A minibinder against a Prevotellaceae four-helix bundle

The starting design is an 85-residue minibinder that lays its first two helices against the helical surface of a four-helix bundle protein from Prevotellaceae.

Target sequence: MALSEELPIYKATFSMLGMVIERVKSFPRFYRYTVGEKMVNINLEMISLIYRANSNYDKLPLIIELCDRYHMLVMLFRLSVEQHLLTPAQYARYAMQINIIGRQLTGWKQYYERRITGKE

Starting binder sequence: DEEEAKKFLREFISHIKDFARFIYGENDVKISFVLYRDKKTGELKVRFKINGVSNPKDREDLLAILKEMKKILEDPEKAKEEAKQ

Structure prediction before any mutation:
């Protein structure tokens, strides 16, 4: 069992947290304490879920929760562009990181879904 | 390698098409790419094409996204430095 910090999904999600914290500093005050705070908190929840999933035998329920948080974070980035908190060019960088995380998450989920399906 | 980059790009394009549909209401966006190596430098290059965008301002925004993606893919170090400015 690898340490959580060594997992590609952990590295990608932690990197996103750093990027989000830096960007949220530039949000107007109202959005910083609404959209910005939510983005940071969801990102922290994702990191917690990665730790918990890595430490548990029954990983799939936690991976499903992680997927839900991931989609909420993606939605908040899209909202941020709609509200002019990000330019389209700025969004591109976050979209790349979203894609990196999504690929790792899909692989993780599919692996454990096959194990469950194979038992039933 | 080149096949992994193509897979990444196809998935990225899917995200951008969802973005266009959700944010701009553009439902028929077509994005394609060509991945190749520059014979002069040996560096990996990408060229994007976009069609099916009815609103010119929406097209400009989507092109800005693709242009930034191109910058990041072709020179990650330079793109990182520009992001700090």
């Amino acid at each position: 069992m690898a340490l959580s910090e060594e997992l590609p999904i952990y590295k990608a999600t932690f990197s996103m947290l750093g990027m989000v914290i830096e960007r949220v500093k530039s949000f107007p005050r109202f959005y910083r304490y609404t959209v910005g705070e939510k983005m940071v908190n969801i990102n922290l929840e994702m990191i917690s879920l990665i730790y918990r999933a890595n430490s548990n035998y029954d990983k799939l329920p936690l991976i499903i929760e992680l997927c839900d948080r991931y989609h909420m974070l993606v939605m908040l980035f899209r909202l941020s562009v709609e509200q002019h908190l990000l330019t389209p060019a700025q969004y591109a960088r976050y979209a790349m990181q979203i894609n990196i995380i999504g690929r790792q998450l899909t692989g993780w989920k599919q692996y454990y879904e096959r194990r469950i399906t194979g038992k039933e | 390698d080149e096949e992994e980059a193509k897979k990444f790009l196809r998935e990225f394009i899917s995200h951008i098409k969802d973005f266009a549909r959700f944010i701009y209401g553009e439902n028929d966006v077509k994005i394609s790419f060509v991945l190749y190596r520059d014979k002069k430098t040996g560096e990996l290059k990408v060229r994007f094409k976009i069609n099916g965008v009815s609103n010119p301002k929406d097209r400009e925004d989507l092109l800005a996204i693709l242009k930034e993606m191109k910058k990041i893919l072709e020179d990650p170090e330079k793109a990182k430095e520009e992001a700090k400015q």

The binder's first helix runs from the target's Arg103, past Asn99 and Met96, to Tyr91, Val81 and Arg78. Its second helix covers the target's Pro88, Ala89, Ala92, Arg93 and Met96, and its third also reaches Arg93. Every structure here is a prediction, and every effect on binding comes from calculation, not from measurement. Each mutant is compared with the parent, the best design up to that point.

1. What does Phe8→Leu do to a binder residue that packs against the target's Met96, Asn99, Ile100 and Arg103, with a backbone hydrogen bond to Asn99? The change is computed to be unfavorable, and the mutant cannot be placed reliably on the target. Leucine probably covers too little of the surface that the ring spans.

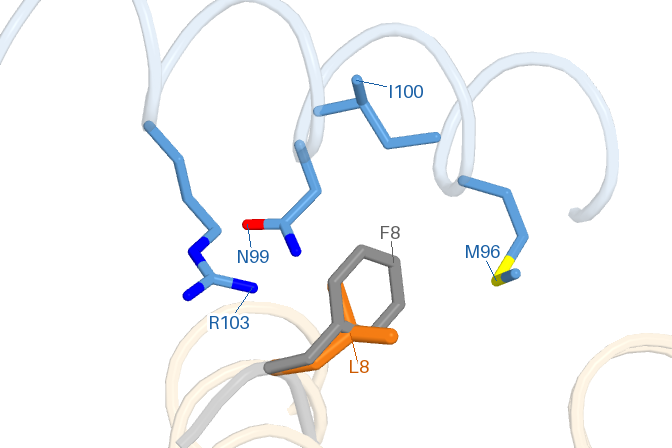
Phe8→Leu beside Met96, Asn99, Ile100 and Arg103, with the old side chain gray, the new one orange and the target's residues blue. The close-ups each come from a single predicted structure, whose polar contacts are dashed; the text counts only contacts that most of the models share.

2. The binder's His15 rests on the target's Asn99 and hydrogen-bonds to it, so what follows from His15→Leu? This is computed to be favorable, and the mutant becomes the parent. Leu15 packs against the target's Ala95 and Ile98 instead. Burying these nonpolar groups is likely worth more than an exposed hydrogen bond, which must compete with water.

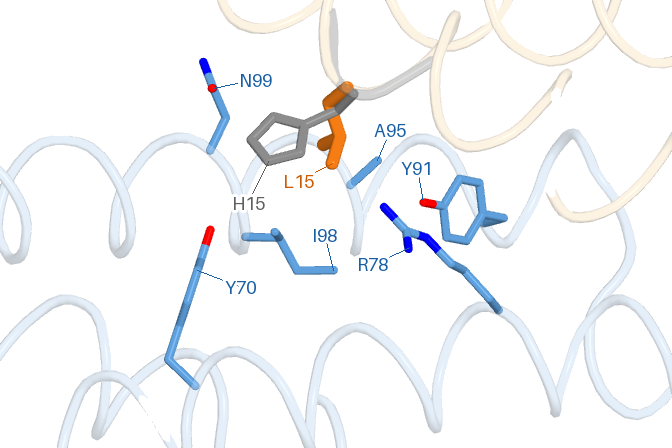
His15→Leu among the target's Tyr91, Ala95, Ile98 and Asn99.

3. With the binder's Leu15 lying on Ala95 and Ile98, how does Leu15→Trp fare? It is computed to be strongly unfavorable, and no dependable binding arrangement emerges. The site seems to suit a nonpolar side chain of moderate size, with too little room for an indole.

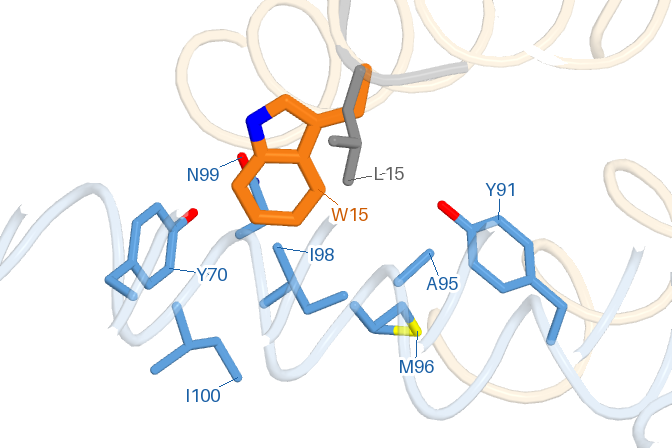
Leu15→Trp laid onto the parent's pose, near the target's Ala95, Ile98 and Asn99.

4. What about Asp61→Asn, where the binder's second helix meets the target's Pro88? The effect is computed to be very unfavorable. Asn61 still lies against Pro88, so the contacts do not explain the loss.

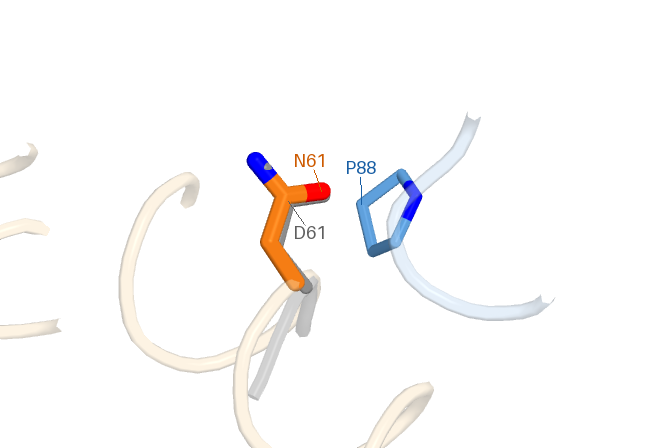
Asp61→Asn next to the target's Pro88.

5. The binder's Ile65 covers the target's Pro88 and Ala92; what happens with Ile65→His? Histidine is computed to be highly unfavorable, leaving the binder's placement uncertain. Proline and alanine side chains offer no hydrogen bonds, so a polar ring buried here would probably shed water without compensation.

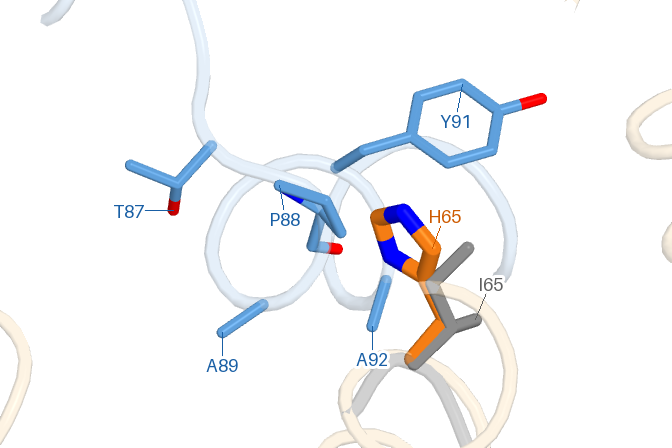
Ile65→His laid onto the parent's pose, by the target's Pro88 and Ala92.

6. How does the binder respond to Glu4→Met, at a residue that forms a salt bridge with the target's Arg103? The mutant is computed to be much less favorable, and the model finds no convincing way to seat it. Methionine has comparable reach but no charge, which suggests that the ion pair helps anchor this end of the helix.

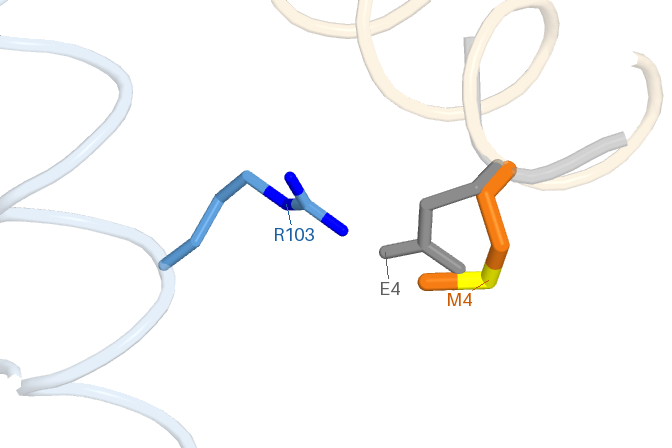
Glu4→Met near the target's Arg103.

7. In this parent, the binder's Glu68 lies against the target's Ala92. Where does Glu68→Leu lead? It is computed to be sharply unfavorable, with no trustworthy model of the complex. The glutamate pairs with the target's Arg93 in the starting design, so its charge may matter, although this parent lacks that bridge.

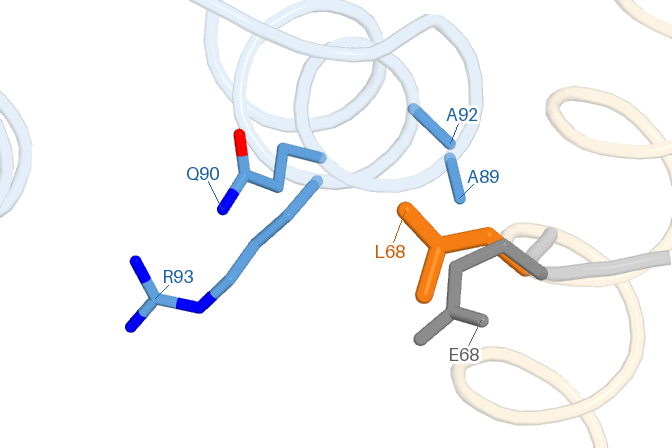
Glu68→Leu laid onto the parent's pose, near the target's Ala89, Ala92 and Arg93.

8. The binder's Glu11 both packs against the target's Arg103 and forms a salt bridge with it. What is the effect of Glu11→Gln? It is computed to be severely unfavorable, and the binding geometry becomes unclear. Glutamine keeps nearly the same shape, so the missing negative charge is the likely cause.

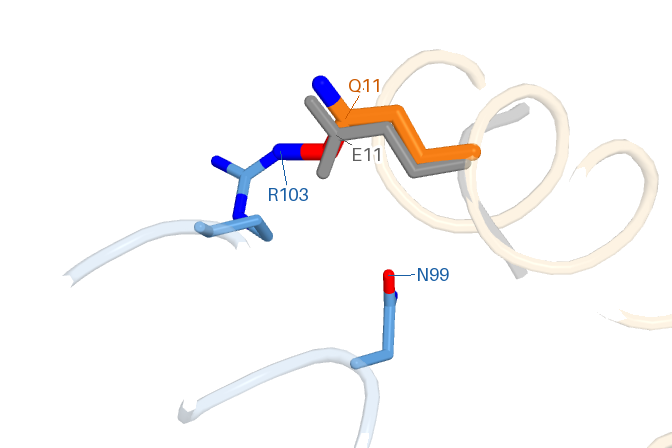
Glu11→Gln with the target's Asn99 and Arg103.

9. What comes of Ile23→Gly, where the binder's first helix leans on the target's Arg78? Glycine is computed to be very unfavorable, and the mutant has no well-defined position on the target. It offers no side chain to pack against the arginine, and its flexibility may also weaken the helix.

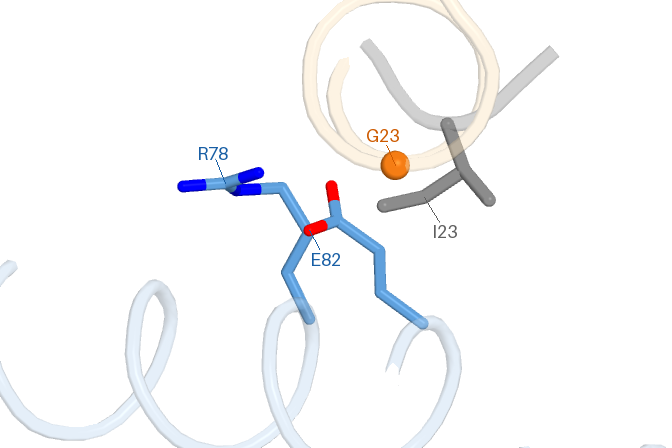
Ile23→Gly beside the target's Arg78 and Glu82.

10. The binder's Ala64 only grazes the target's Ala89, so what does Ala64→Tyr bring? The result is computed to be strongly unfavorable, and the predicted docking is unreliable. A light contact need not mean spare room, and the large ring may crowd the target here.

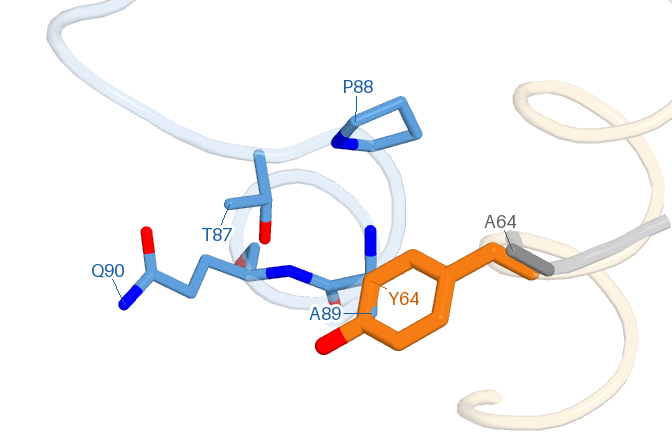
Ala64→Tyr laid onto the parent's pose, near the target's Pro88, Ala89 and Gln90.

11. Back at the binder residue resting on Arg78, how does Ile23→Val compare? Valine is computed to be favorable and is carried forward. It still packs against Arg78, so the contacts give no clear reason. Taken with glycine, this suggests that the site needs a side chain but fits a compact one best.

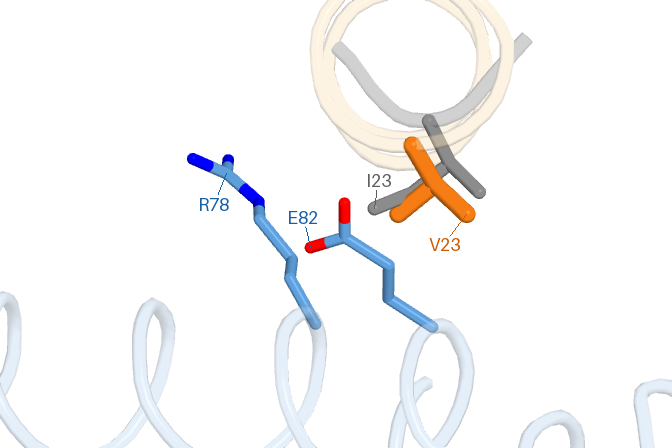
Ile23→Val beside the target's Arg78 and Glu82.

12. Pro76, in the binder's third helix, has no consistent contact with the target. What does Pro76→Arg do? The change is computed to be unfavorable. The new arginine only brushes the target's Met96 and Ile100, nonpolar partners with little to offer a charge, and the binder may miss the proline's rigidity.

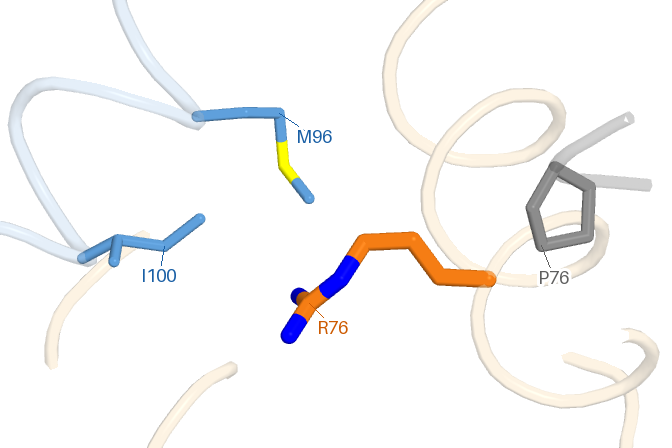
Pro76→Arg near the target's Met96 and Ile100.

13. How does Phe19→Met turn out, given that this binder ring touches the target's Arg78, Val81 and Tyr91? Methionine is computed to be unfavorable. It keeps Tyr91 but loses Arg78 and Val81, presumably because a thin, flexible chain cannot span the patch as a flat ring does.

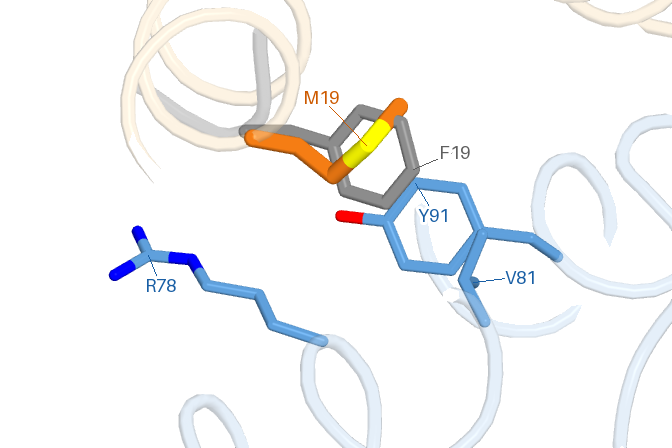
Phe19→Met among the target's Arg78, Val81 and Tyr91.

14. What happens with Glu11→Arg, at the binder residue that pairs with and packs on the target's Arg103? The reversal is computed to be highly unfavorable. Arg11 lies against the target's Gly102 and Arg103 and hydrogen-bonds to the Gly102 backbone, but the salt bridge is gone. The binder's Phe8 also loses Ile100 and Arg103, while its Lys7 no longer sits near Arg103. As with glutamine, losing the acid probably matters most.

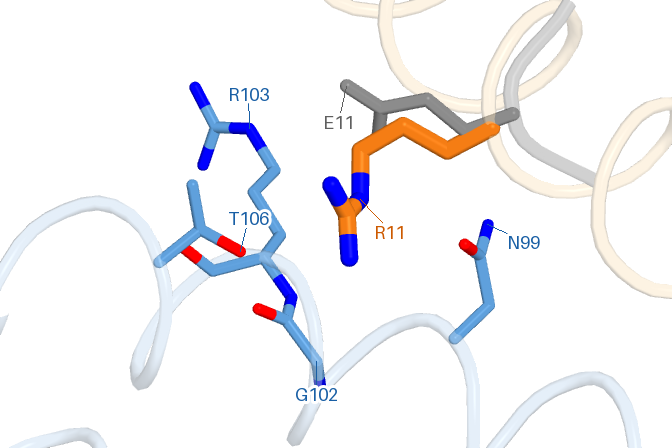
Glu11→Arg by the target's Gly102 and Arg103.

15. The binder's Phe12 sits on the target's Ala95 in this parent; what follows from Phe12→Leu? The mutant is computed to be favorable and takes over as the parent. Leu12 packs against the target's Met96 and Asn99, the binder's Met69 gains Ala92, and its Lys7 is no longer close to the like-charged Arg103. Leucine's shape may let the helices settle better against the target.

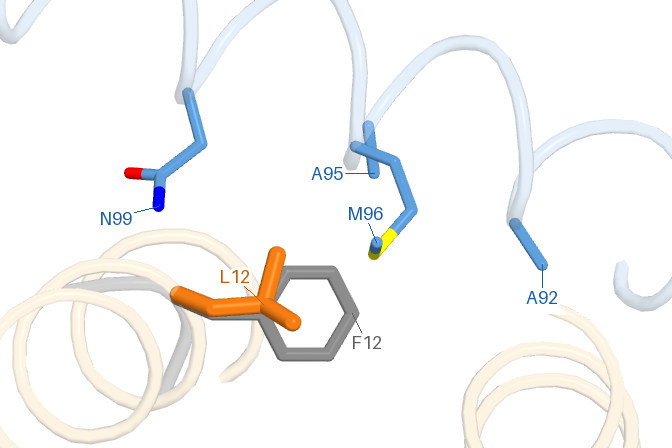
Phe12→Leu among the target's Ala92, Ala95, Met96 and Asn99.

16. And Asp61→Glu, again where the binder touches the target's Pro88? This is computed to be unfavorable. The Pro88 contact persists and does not account for the difference. Since asparagine also loses ground, both the charge and the short length of aspartate may count.

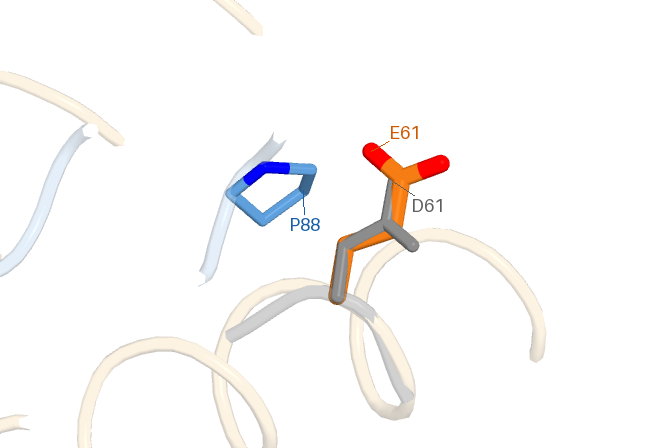
Asp61→Glu next to the target's Pro88.

17. With the binder's Leu12 against Met96 and Asn99, what does Leu12→Ile do? The isomer is computed to be unfavorable. Ile12 keeps those partners and adds the target's Ala95. The binder also gains hydrogen bonds from Glu11 to Asn99 and from the Ala79 backbone to Arg93, but loses the one from the Phe8 backbone to Asn99. Branching close to the backbone may shift the helix, and extra contacts need not mean a better fit.

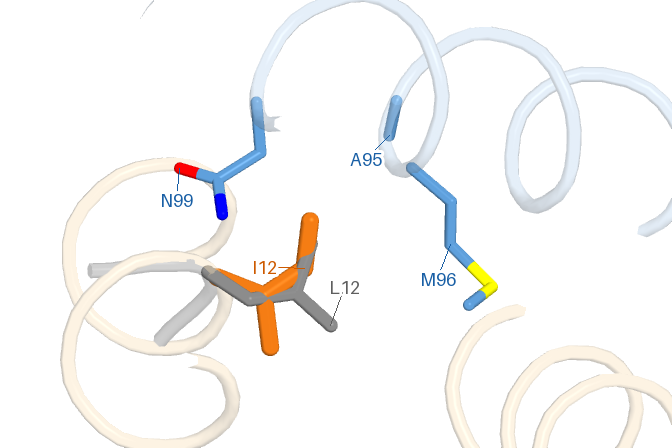
Leu12→Ile with the target's Ala95, Met96 and Asn99.

18. What of Glu11→Asp, at the binder residue that rests on Arg103 and forms a salt bridge with it? The change is computed to be roughly neutral, so the parent keeps its glutamate. Asp11 preserves both the packing and the bridge. Set beside glutamine and arginine, this suggests that charge matters more than length here.

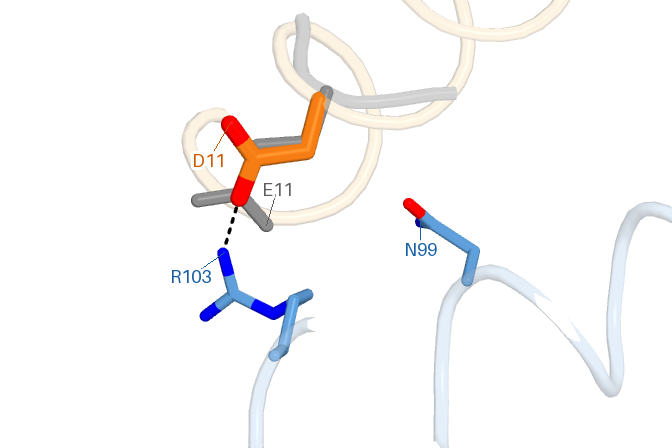
Glu11→Asp with the target's Asn99 and Arg103.

19. The binder's Val23 now touches the target's Arg78 and Glu82, so how does Val23→Ile fare in this parent? The reversion is computed to be unfavorable. Ile23 keeps Arg78 but not Glu82, and the binder's Phe19 loses Arg78. The extra carbon may hold this end of the helix away from the target, in line with the earlier preference for valine.

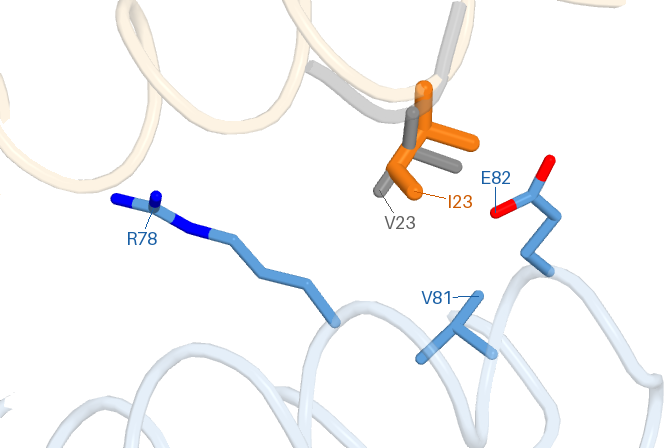
Val23→Ile near the target's Arg78, Val81 and Glu82.

The best design overall carries His15→Leu, Ile23→Val and Phe12→Leu. It is computed to be far more favorable than the starting design, and its interface is predicted with confidence.

Final binder sequence: DEEEAKKFLRELISLIKDFARFVYGENDVKISFVLYRDKKTGELKVRFKINGVSNPKDREDLLAILKEMKKILEDPEKAKEEAKQ

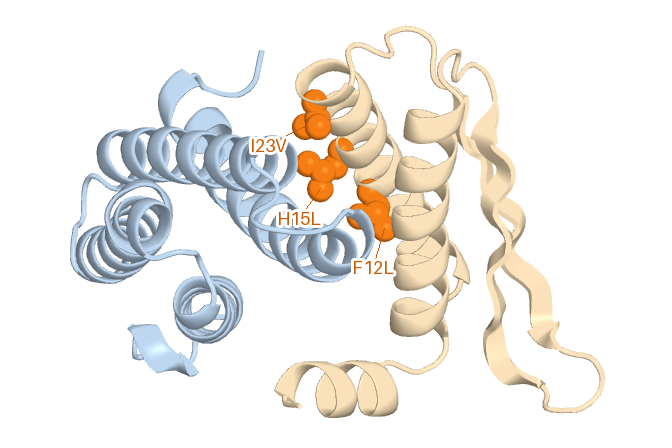
The whole final complex, with the target pale blue, the binder pale orange and the side chains that differ from the start as orange spheres.

What, then, does this target want? The predictions favor a closely fitted nonpolar center. That means leucine at binder position 12 against the target's Met96 and Asn99, leucine at 15 against Ala95 and Ile98, and isoleucine at 65 over Pro88, Tyr91 and Ala92. Phenylalanines flank this center, with position 8 spanning Met96 to Arg103 and position 19 covering Arg78, Val81 and Tyr91. A compact valine suits position 23, beside Arg78 and Glu82.

At the edges, the predictions favor acids on the binder: Glu4 and either glutamate or aspartate at 11 for the target's Arg103, along with Asp61 and Glu68, whose roles are less clear. They weigh against removing those charges, placing bulky rings at 15 or 64, putting histidine at 65 or arginine at 76, shrinking the rings at 8 and 19, and stripping position 23 down to glycine.